# Side chain by side chain: a nanobody meets an A/B barrel protein

The target is a stress-response A/B barrel domain-containing protein from Rhodospirillales.

Target sequence: MAKIAHIVLLGWTAAATDAQQQTCADALAALVGRIPGLVSYSGGPQMSPEPAGSGIDFGFTMIFADAAARDAYLPHPEHQRVIHEAIAPILRTVQVLDYALAD

Starting nanobody, numbered sequentially along the chain: QVQLVESGGGSVQAGGSLRLSCAASGQTFSILFYGWFRQAPGKEREGVAALIYSGATTYYADSVKGRFTVSLDNAKNTVYLQMNSLKPEDTALYYCAALSYLSSNLLRPSNYVYWGQGTQVTVSA

The predicted pose of the binder on its target:
């Protein structure tokens, strides 16, 4: 079973405070120990010098052990809590890309 | 499971206004995004407006910006679409939809999981 990369790009609302953004970053990182089959997490604020023009303020990559683990993550109570408590209050835009990693 | 029921459709002359309602029930805690969609006879269903559960951000199709407003009353689990300055081109069956996951392009019908039955809006010249 191929591992799955789950990549999420987020833009924040203009009203999002630094504290809210840090809380969101911390909550996402903390999921690794709580979600079965979530192998690794990396994420951080936008720091590209290239002019994207996209309004992307934060990005993260999660690696799942397989597609079943990724599928179970979507409805997982801890993931849903992070979405509703930390992400949704400051979310302006979101883009998602999933792909299988080569074996 | 989430159930969605639209209401407030009707007939109006061009330039008029209507307000659509969408009452959500069931596992509404899980809803992250609500969307309004429409389908005119012989056309594909298209996104009109969407909003995030928190109320922080709303999204609109270019064809309705400045005329339509989407809002949410979380206490009632009810989403509204205020439609002002209606045009004959706005004539369609309007659907409410809901999505519980982060997703790209919140005006794309295929990204939504839960759907209402629709309410008809007819705008006469």
């Amino acid at each position: 079973m191929a591992k799955i990369a789950h990549i999420v790009l987020l833009g924040w609302t203009a009203a999002a405070t630094d504290a809210q953004q840090q809380t969101c970053a911390d909550a996402l990182a903390a999921l690794v120990g709580r979600i079965p089959g979530l192998v690794s997490y990396s994420g951080g604020p936008q720091m590209s010098p290239e002019p994207a023009g996209s309004g992307i303020d934060f990005g993260f990559t999660m690696i799942f052990a397989d597609a079943a683990a990724r599928d179970a993550y979507l409805p997982h109570p801890e993931h849903q809590r992070v979405i509703h408590e930390a992400i949704a209050p400051i979310l302006r835009t979101v883009q998602v890309l999933d792909y299988a990693l080569a074996d | 499971q989430v159930q969605l029921v639209e209401s407030g459709g009707g007939s109006v002359q061009a330039g008029g206004s209507l307000r659509l309602s969408c009452a959500a029930s069931g596992q509404t805690f899980s809803i992250l995004f609500y969307g309004w969609f429409r389908q005119a006879p012989g056309k594909e269903r298209e996104g009109v407006a969407a909003l995030i559960y928190s109320g922080a951000t709303t999204y609109y199709a270019d064809s309705v910006k400045g005329r339509f407003t989407v809002s949410l009353d979380n206490a009632k689990n009810t989403v509204y679409l205020q439609m002002n300055s209606l045009k004959p081109e706005d004539t369609a069956l309007y659907y409410c939809a809901a999505l519980s996951y982060l997703s790209s392009n919140l005006l794309r019908p295929s990204n939504y999981v839960y759907w209402g039955q629709g309410t008809q809006v007819t705008v006469s010249a």

All structures and binding effects described here come from computation rather than experiment.

## The contacts along the target's strand

The first mutant is Leu32Pro + Tyr59Ser + Ser104Leu. In the starting nanobody, Leu32 in CDR1 rests against target Ile83, while Tyr59 in CDR2 and Ser104 in CDR3 hydrogen-bond to the target backbone at Arg92 and Val96, respectively. Predicted binding is greatly reduced. No reliable model of the complex emerges, and the blame cannot be divided among the replacements.

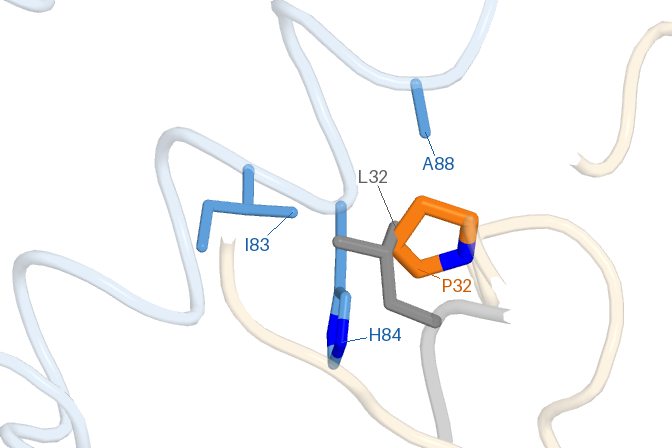
Leu32Pro is shown with the old side chain in gray, the new one in orange, and target Ile83, His84 and Ala88 in blue. Dashes in these pictures mark polar contacts in a single prediction; the description keeps to bonds found in a majority of the models.

Ser104Asp changes only the serine bonded to the backbone of target Val96. It is predicted to be neutral, and the parent sequence stays as it is. The aspartate merely brushes target Val94, Gln95 and Val96, suggesting that this hydrogen bond is dispensable.

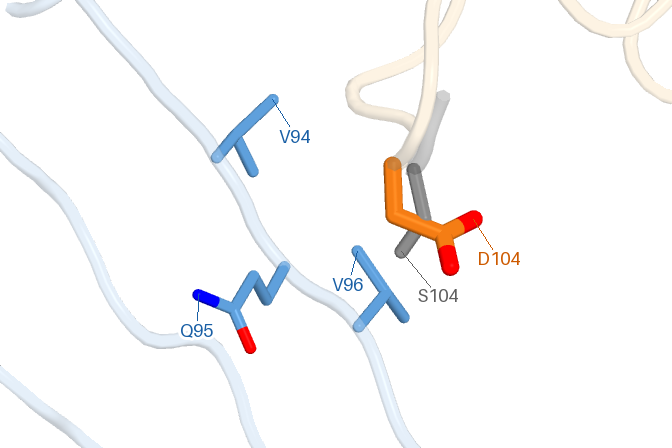
Ser104Asp is shown beside target Val94, Gln95 and Val96.

Tyr59Met + Ser104Leu again replaces the residues bonded to target Arg92 and Val96. The predicted loss is large, and the nanobody cannot be placed with confidence. Since aspartate is tolerated at 104, leucine's bulk or the change at 59 is a likelier cause than the missing serine bond alone.

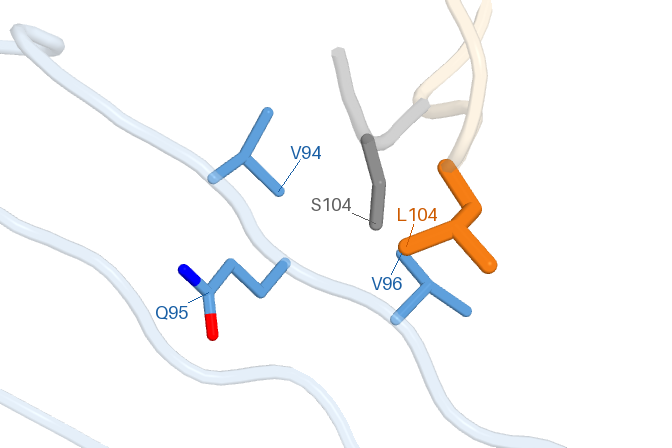
Ser104Leu is drawn with target Val94, Gln95 and Val96.

## The target's helix and adjoining loop

In Ser30Pro + Ser54Asn, the CDR1 serine at 30 originally grazes target Gln80 and His84, and the CDR2 serine at 54 bonds to the backbone of target Ala88. Predicted binding is improved, and this becomes the parent sequence. Pro30 lies against target His84 and hydrogen-bonds to it through its own backbone, while Asn54 bonds to the target backbone at both Ala88 and Leu91. The longer amide plausibly bridges the loop better, and proline may steady CDR1, but neither effect is isolated.

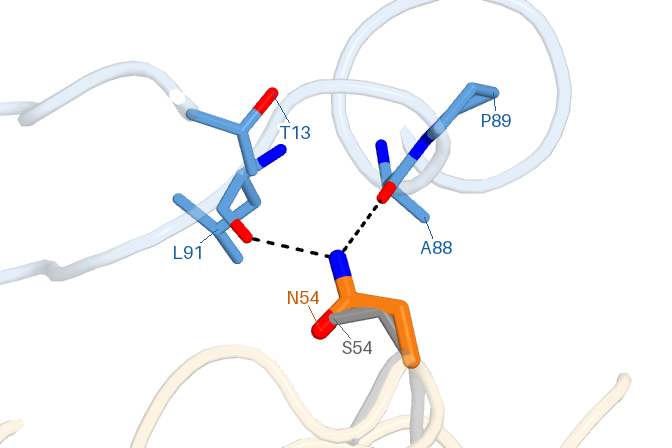
Ser54Asn is shown near target Thr13, Ala88, Pro89 and Leu91, with the old binder overlaid on the new pose.

Pro30Leu + Ile52Phe replaces that proline on target His84 and a CDR2 isoleucine resting on target Arg92. This mutant is predicted to bind more weakly. Leu30 only skims the helix, Phe52 meets target Leu91, and Asn54 loses its bond to target Ala88. Either the looser helix contact or a bulky ring disturbing CDR2 could be responsible.

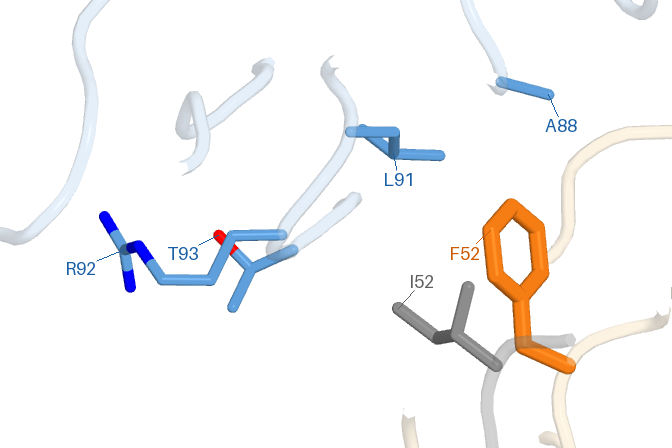
Ile52Phe appears with target Ala88, Leu91, Arg92 and Thr93.

Ile31Pro + Leu99Val + Ser103Arg alters peripheral positions: Ile31 in CDR1 and Leu99 in CDR3 have no persistent target contact, and Ser103 brushes target Val94 and Val96. The result is a predicted gain, and all three replacements join the parent sequence. Pro31 and Val99 remain off the target, Arg103 adds a glancing contact with target Leu74, and binder Phe29 settles against target His84. These contacts explain little, though a change in loop shape is possible.

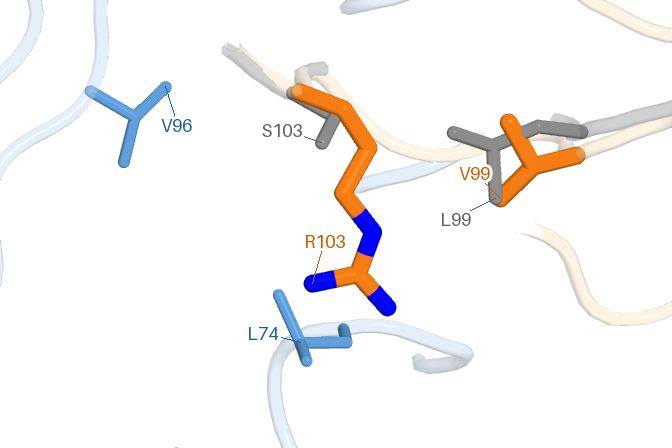
Ser103Arg and Leu99Val are shown with target Leu74 and Val96.

Asn54His + Tyr59Phe + Tyr101Ser replaces the asparagine bridging target Ala88 and Leu91, a tyrosine now only grazing target Arg92 and Thr93, and a CDR3 tyrosine lying on target Leu74 and Pro75. Predicted binding falls sharply. His54 touches target Pro89 but makes neither backbone bond, Phe59 stays marginal, and Ser101 hardly reaches target Leu74. The losses at 54 and 101 are the likeliest causes.

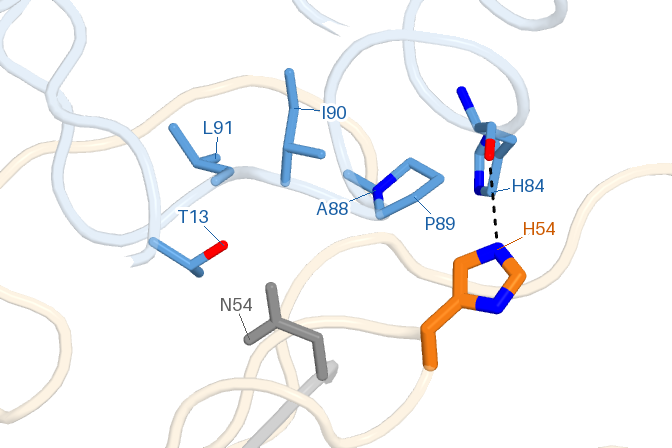
Asn54His is drawn with nearby target residues including Ala88, Pro89 and Leu91.

Ile52Tyr + Tyr101Arg changes the isoleucine now against target Leu91 and the tyrosine covering target Leu74 and Pro75. The pair is predicted to be strongly deleterious, with no dependable bound arrangement. Crowding at 52, or a charge on the nonpolar patch beneath 101, might explain it.

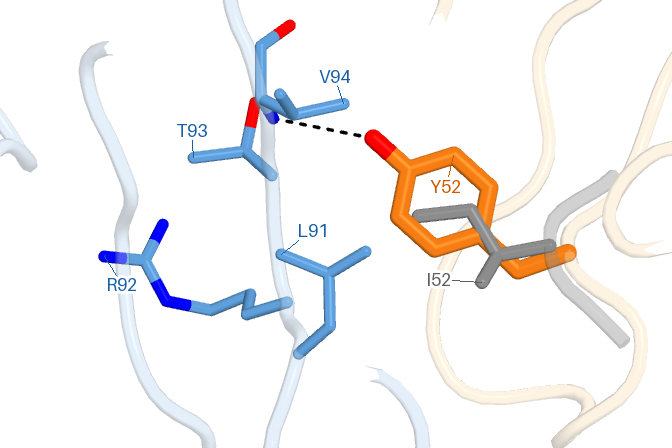
Ile52Tyr is shown beside target Leu91, Arg92, Thr93 and Val94.

## Aromatic side chains in and around the interface

Tyr112Met replaces a CDR3 residue with no lasting target contact. Predicted binding is unchanged, and the parent sequence is retained. Methionine also stays clear of the target. Binder Ser104 loses its bond to target Val96, again at no apparent cost.

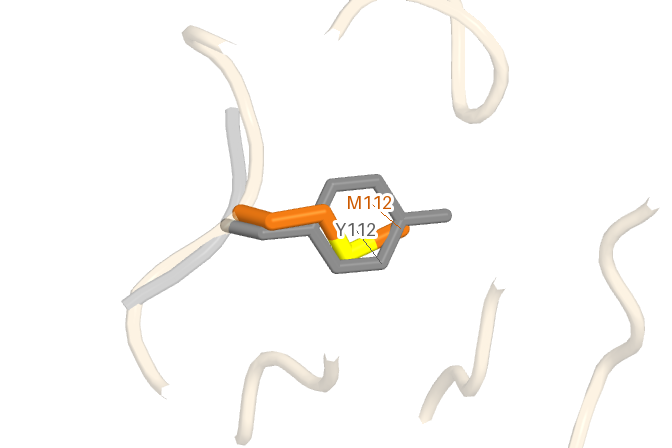
Tyr112Met is shown with no target residue near enough to draw.

Phe29Thr + Ala56Leu exchanges the CDR1 ring on target His84 and a CDR2 alanine lightly touching target Thr13, Leu91 and Arg92. The combination is predicted to be harmful. Thr29 still meets target His84, and Leu56 grazes target Thr13 and Pro89. Threonine may cover the helix less well, although neighboring CDR2 contacts also rearrange.

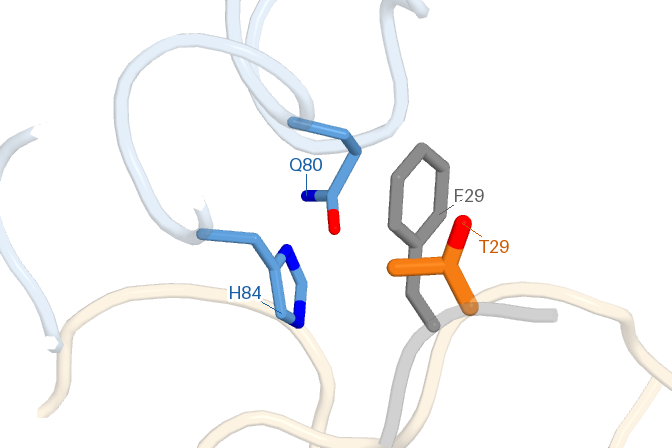
Phe29Thr appears with target Gln80 and His84.

Tyr53Ser removes a CDR2 ring that leans on target Ala88. The mutant is predicted to bind more tightly and becomes the parent sequence. Ser53 makes no consistent target contact, but binder Leu32 now reaches target Leu91. Trimming the ring may let the neighboring hydrophobic surfaces fit together better.

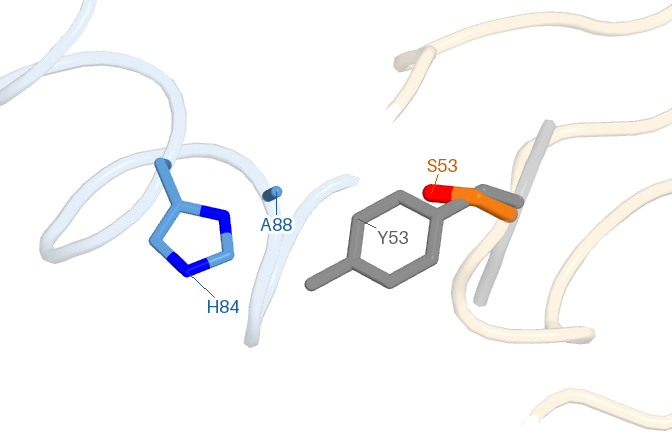
Tyr53Ser is drawn with target His84 and Ala88.

Phe33Tyr adds a hydroxyl to the CDR1 ring seated on target Leu91 and Val94. Predicted binding is reduced. Tyr33 keeps only faint contact with both residues, probably because a polar hydroxyl fits poorly against this hydrophobic patch.

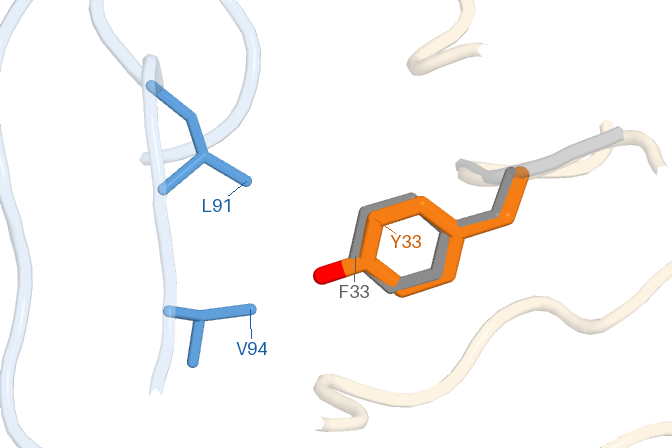
Phe33Tyr is shown beside target Leu91 and Val94.

## The CDR2 and CDR3 contacts

Asn54Glu replaces the amide bonded to the backbone of target Ala88 and Leu91. It brings a large predicted loss. Glu54 lies against target Ala88 and Pro89 without either bond, and binder Leu32 leaves target Leu91. Unlike asparagine, a charged glutamate side chain cannot donate hydrogen bonds to backbone carbonyls, which likely matters here.

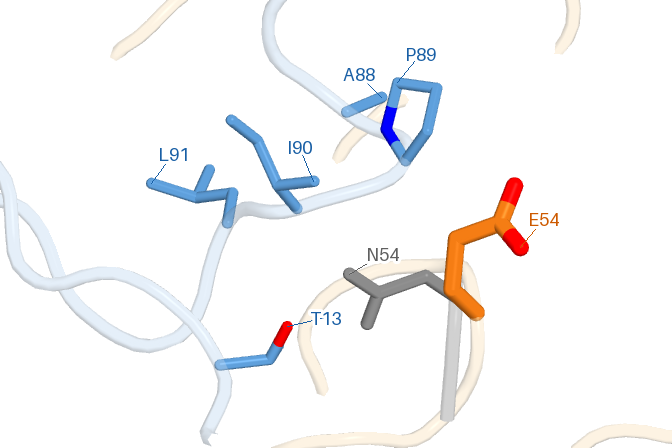
Asn54Glu appears with target Thr13 and the loop from Ala88 to Leu91.

Asn54Arg + Ser104Gly changes the same bridging asparagine along with the serine bonded to target Val96. This mutant is predicted to bind much more weakly. Arg54 bonds to the backbone of target His84 instead, Gly104 skims the strand, and binder Leu32 loses contact with target Ala88 and Leu91. Arginine can donate hydrogen bonds but seems too long for the original bridge; glycine may also contribute.

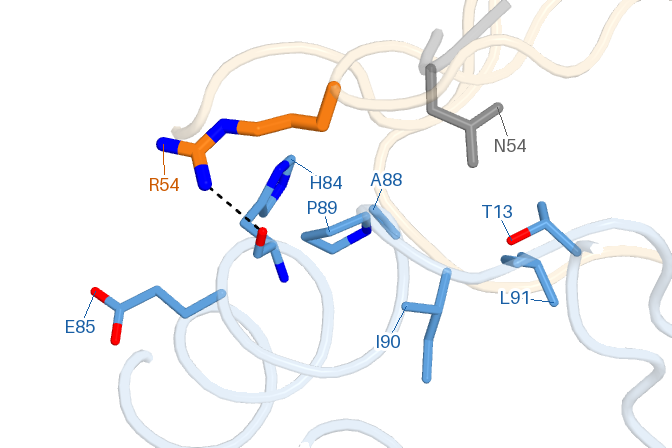
Asn54Arg is shown with target residues including His84, Ala88 and Leu91.

In Ile52Leu + Ser100Arg, the outgoing isoleucine sits against target Leu91 and Arg92, and the CDR3 serine bonds through its own backbone to target Gln80. The pair is predicted to be harmless but is not carried forward. Leu52 keeps both partners, and Arg100 keeps the bond while also leaning on target Gln80. That fits a conservative swap at 52 and a bond that needs no particular side chain at 100.

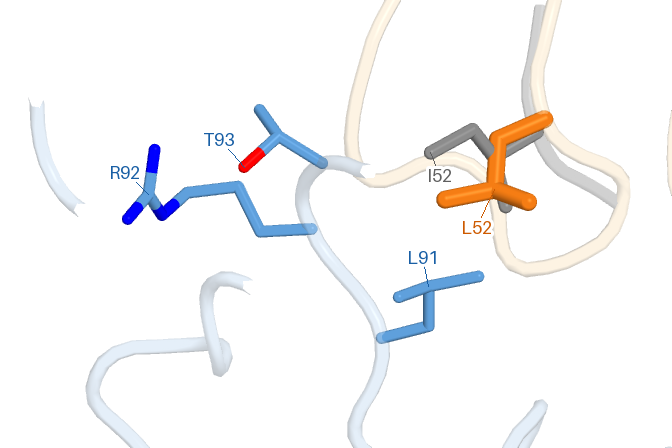
Ile52Leu is drawn with target Leu91, Arg92 and Thr93.

Asn54Lys + Leu102Ile + Arg103Val replaces the bridge to target Ala88 and Leu91, a CDR3 leucine on target Ile87 and Val94, and an arginine brushing target Val94 and Val96. Predicted binding is greatly reduced. Ile102 and Val103 keep their predecessors' contacts, whereas Lys54 rests on target Ala88 and Pro89 without the backbone bonds. Position 54 is therefore the main suspect.

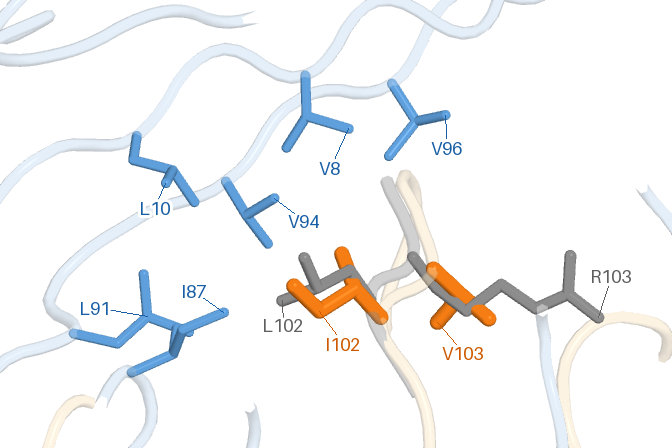
Leu102Ile and Arg103Val are shown with target residues including Ile87, Val94 and Val96.

## The whole interface

The best design carries Ser30Pro + Ile31Pro + Tyr53Ser + Ser54Asn + Leu99Val + Ser103Arg. Its predicted binding is greatly improved over the start, and its interface is modelled with confidence.

Final sequence: QVQLVESGGGSVQAGGSLRLSCAASGQTFPPLFYGWFRQAPGKEREGVAALISNGATTYYADSVKGRFTVSLDNAKNTVYLQMNSLKPEDTALYYCAAVSYLRSNLLRPSNYVYWGQGTQVTVSA

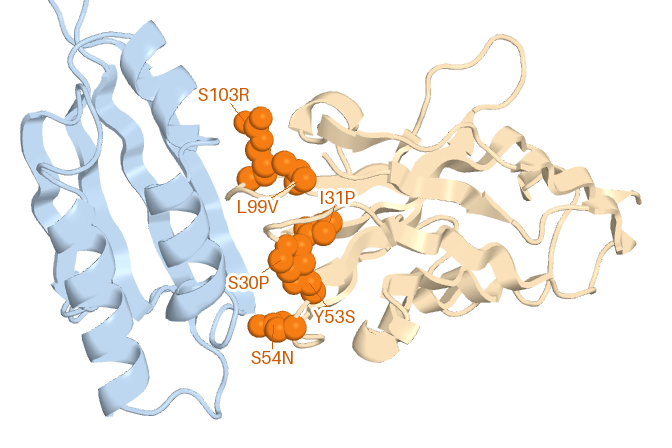
The final complex shows the target in pale blue, the binder in pale orange, and side chains that differ from the start as orange spheres.

The predictions favor hydrophobic coverage combined with hydrogen bonds to the target backbone. The clearest preference is for asparagine at binder position 54, bridging target Ala88 and Leu91, with Thr57 bonding to target Arg92 nearby. Binder Phe29 and Pro30 cover the helix around target His84. Nonpolar Leu32, Phe33, Ile52 and Leu102 cover the patch containing target Ile83, Ile87, Leu91 and Val94, and aromatic Tyr101 rests on target Leu74. On the binder, small serine is favored over tyrosine at 53, while Leu52 with Arg100, Asp104 and Met112 are tolerated.

The predictions argue directly against glutamate at 54 and tyrosine at 33. Less certainly, because the evidence comes from combined replacements, they also disfavor histidine, arginine or lysine at 54, aromatic rings at 52, leucine at 104, and giving up Phe29, Pro30 or Tyr101.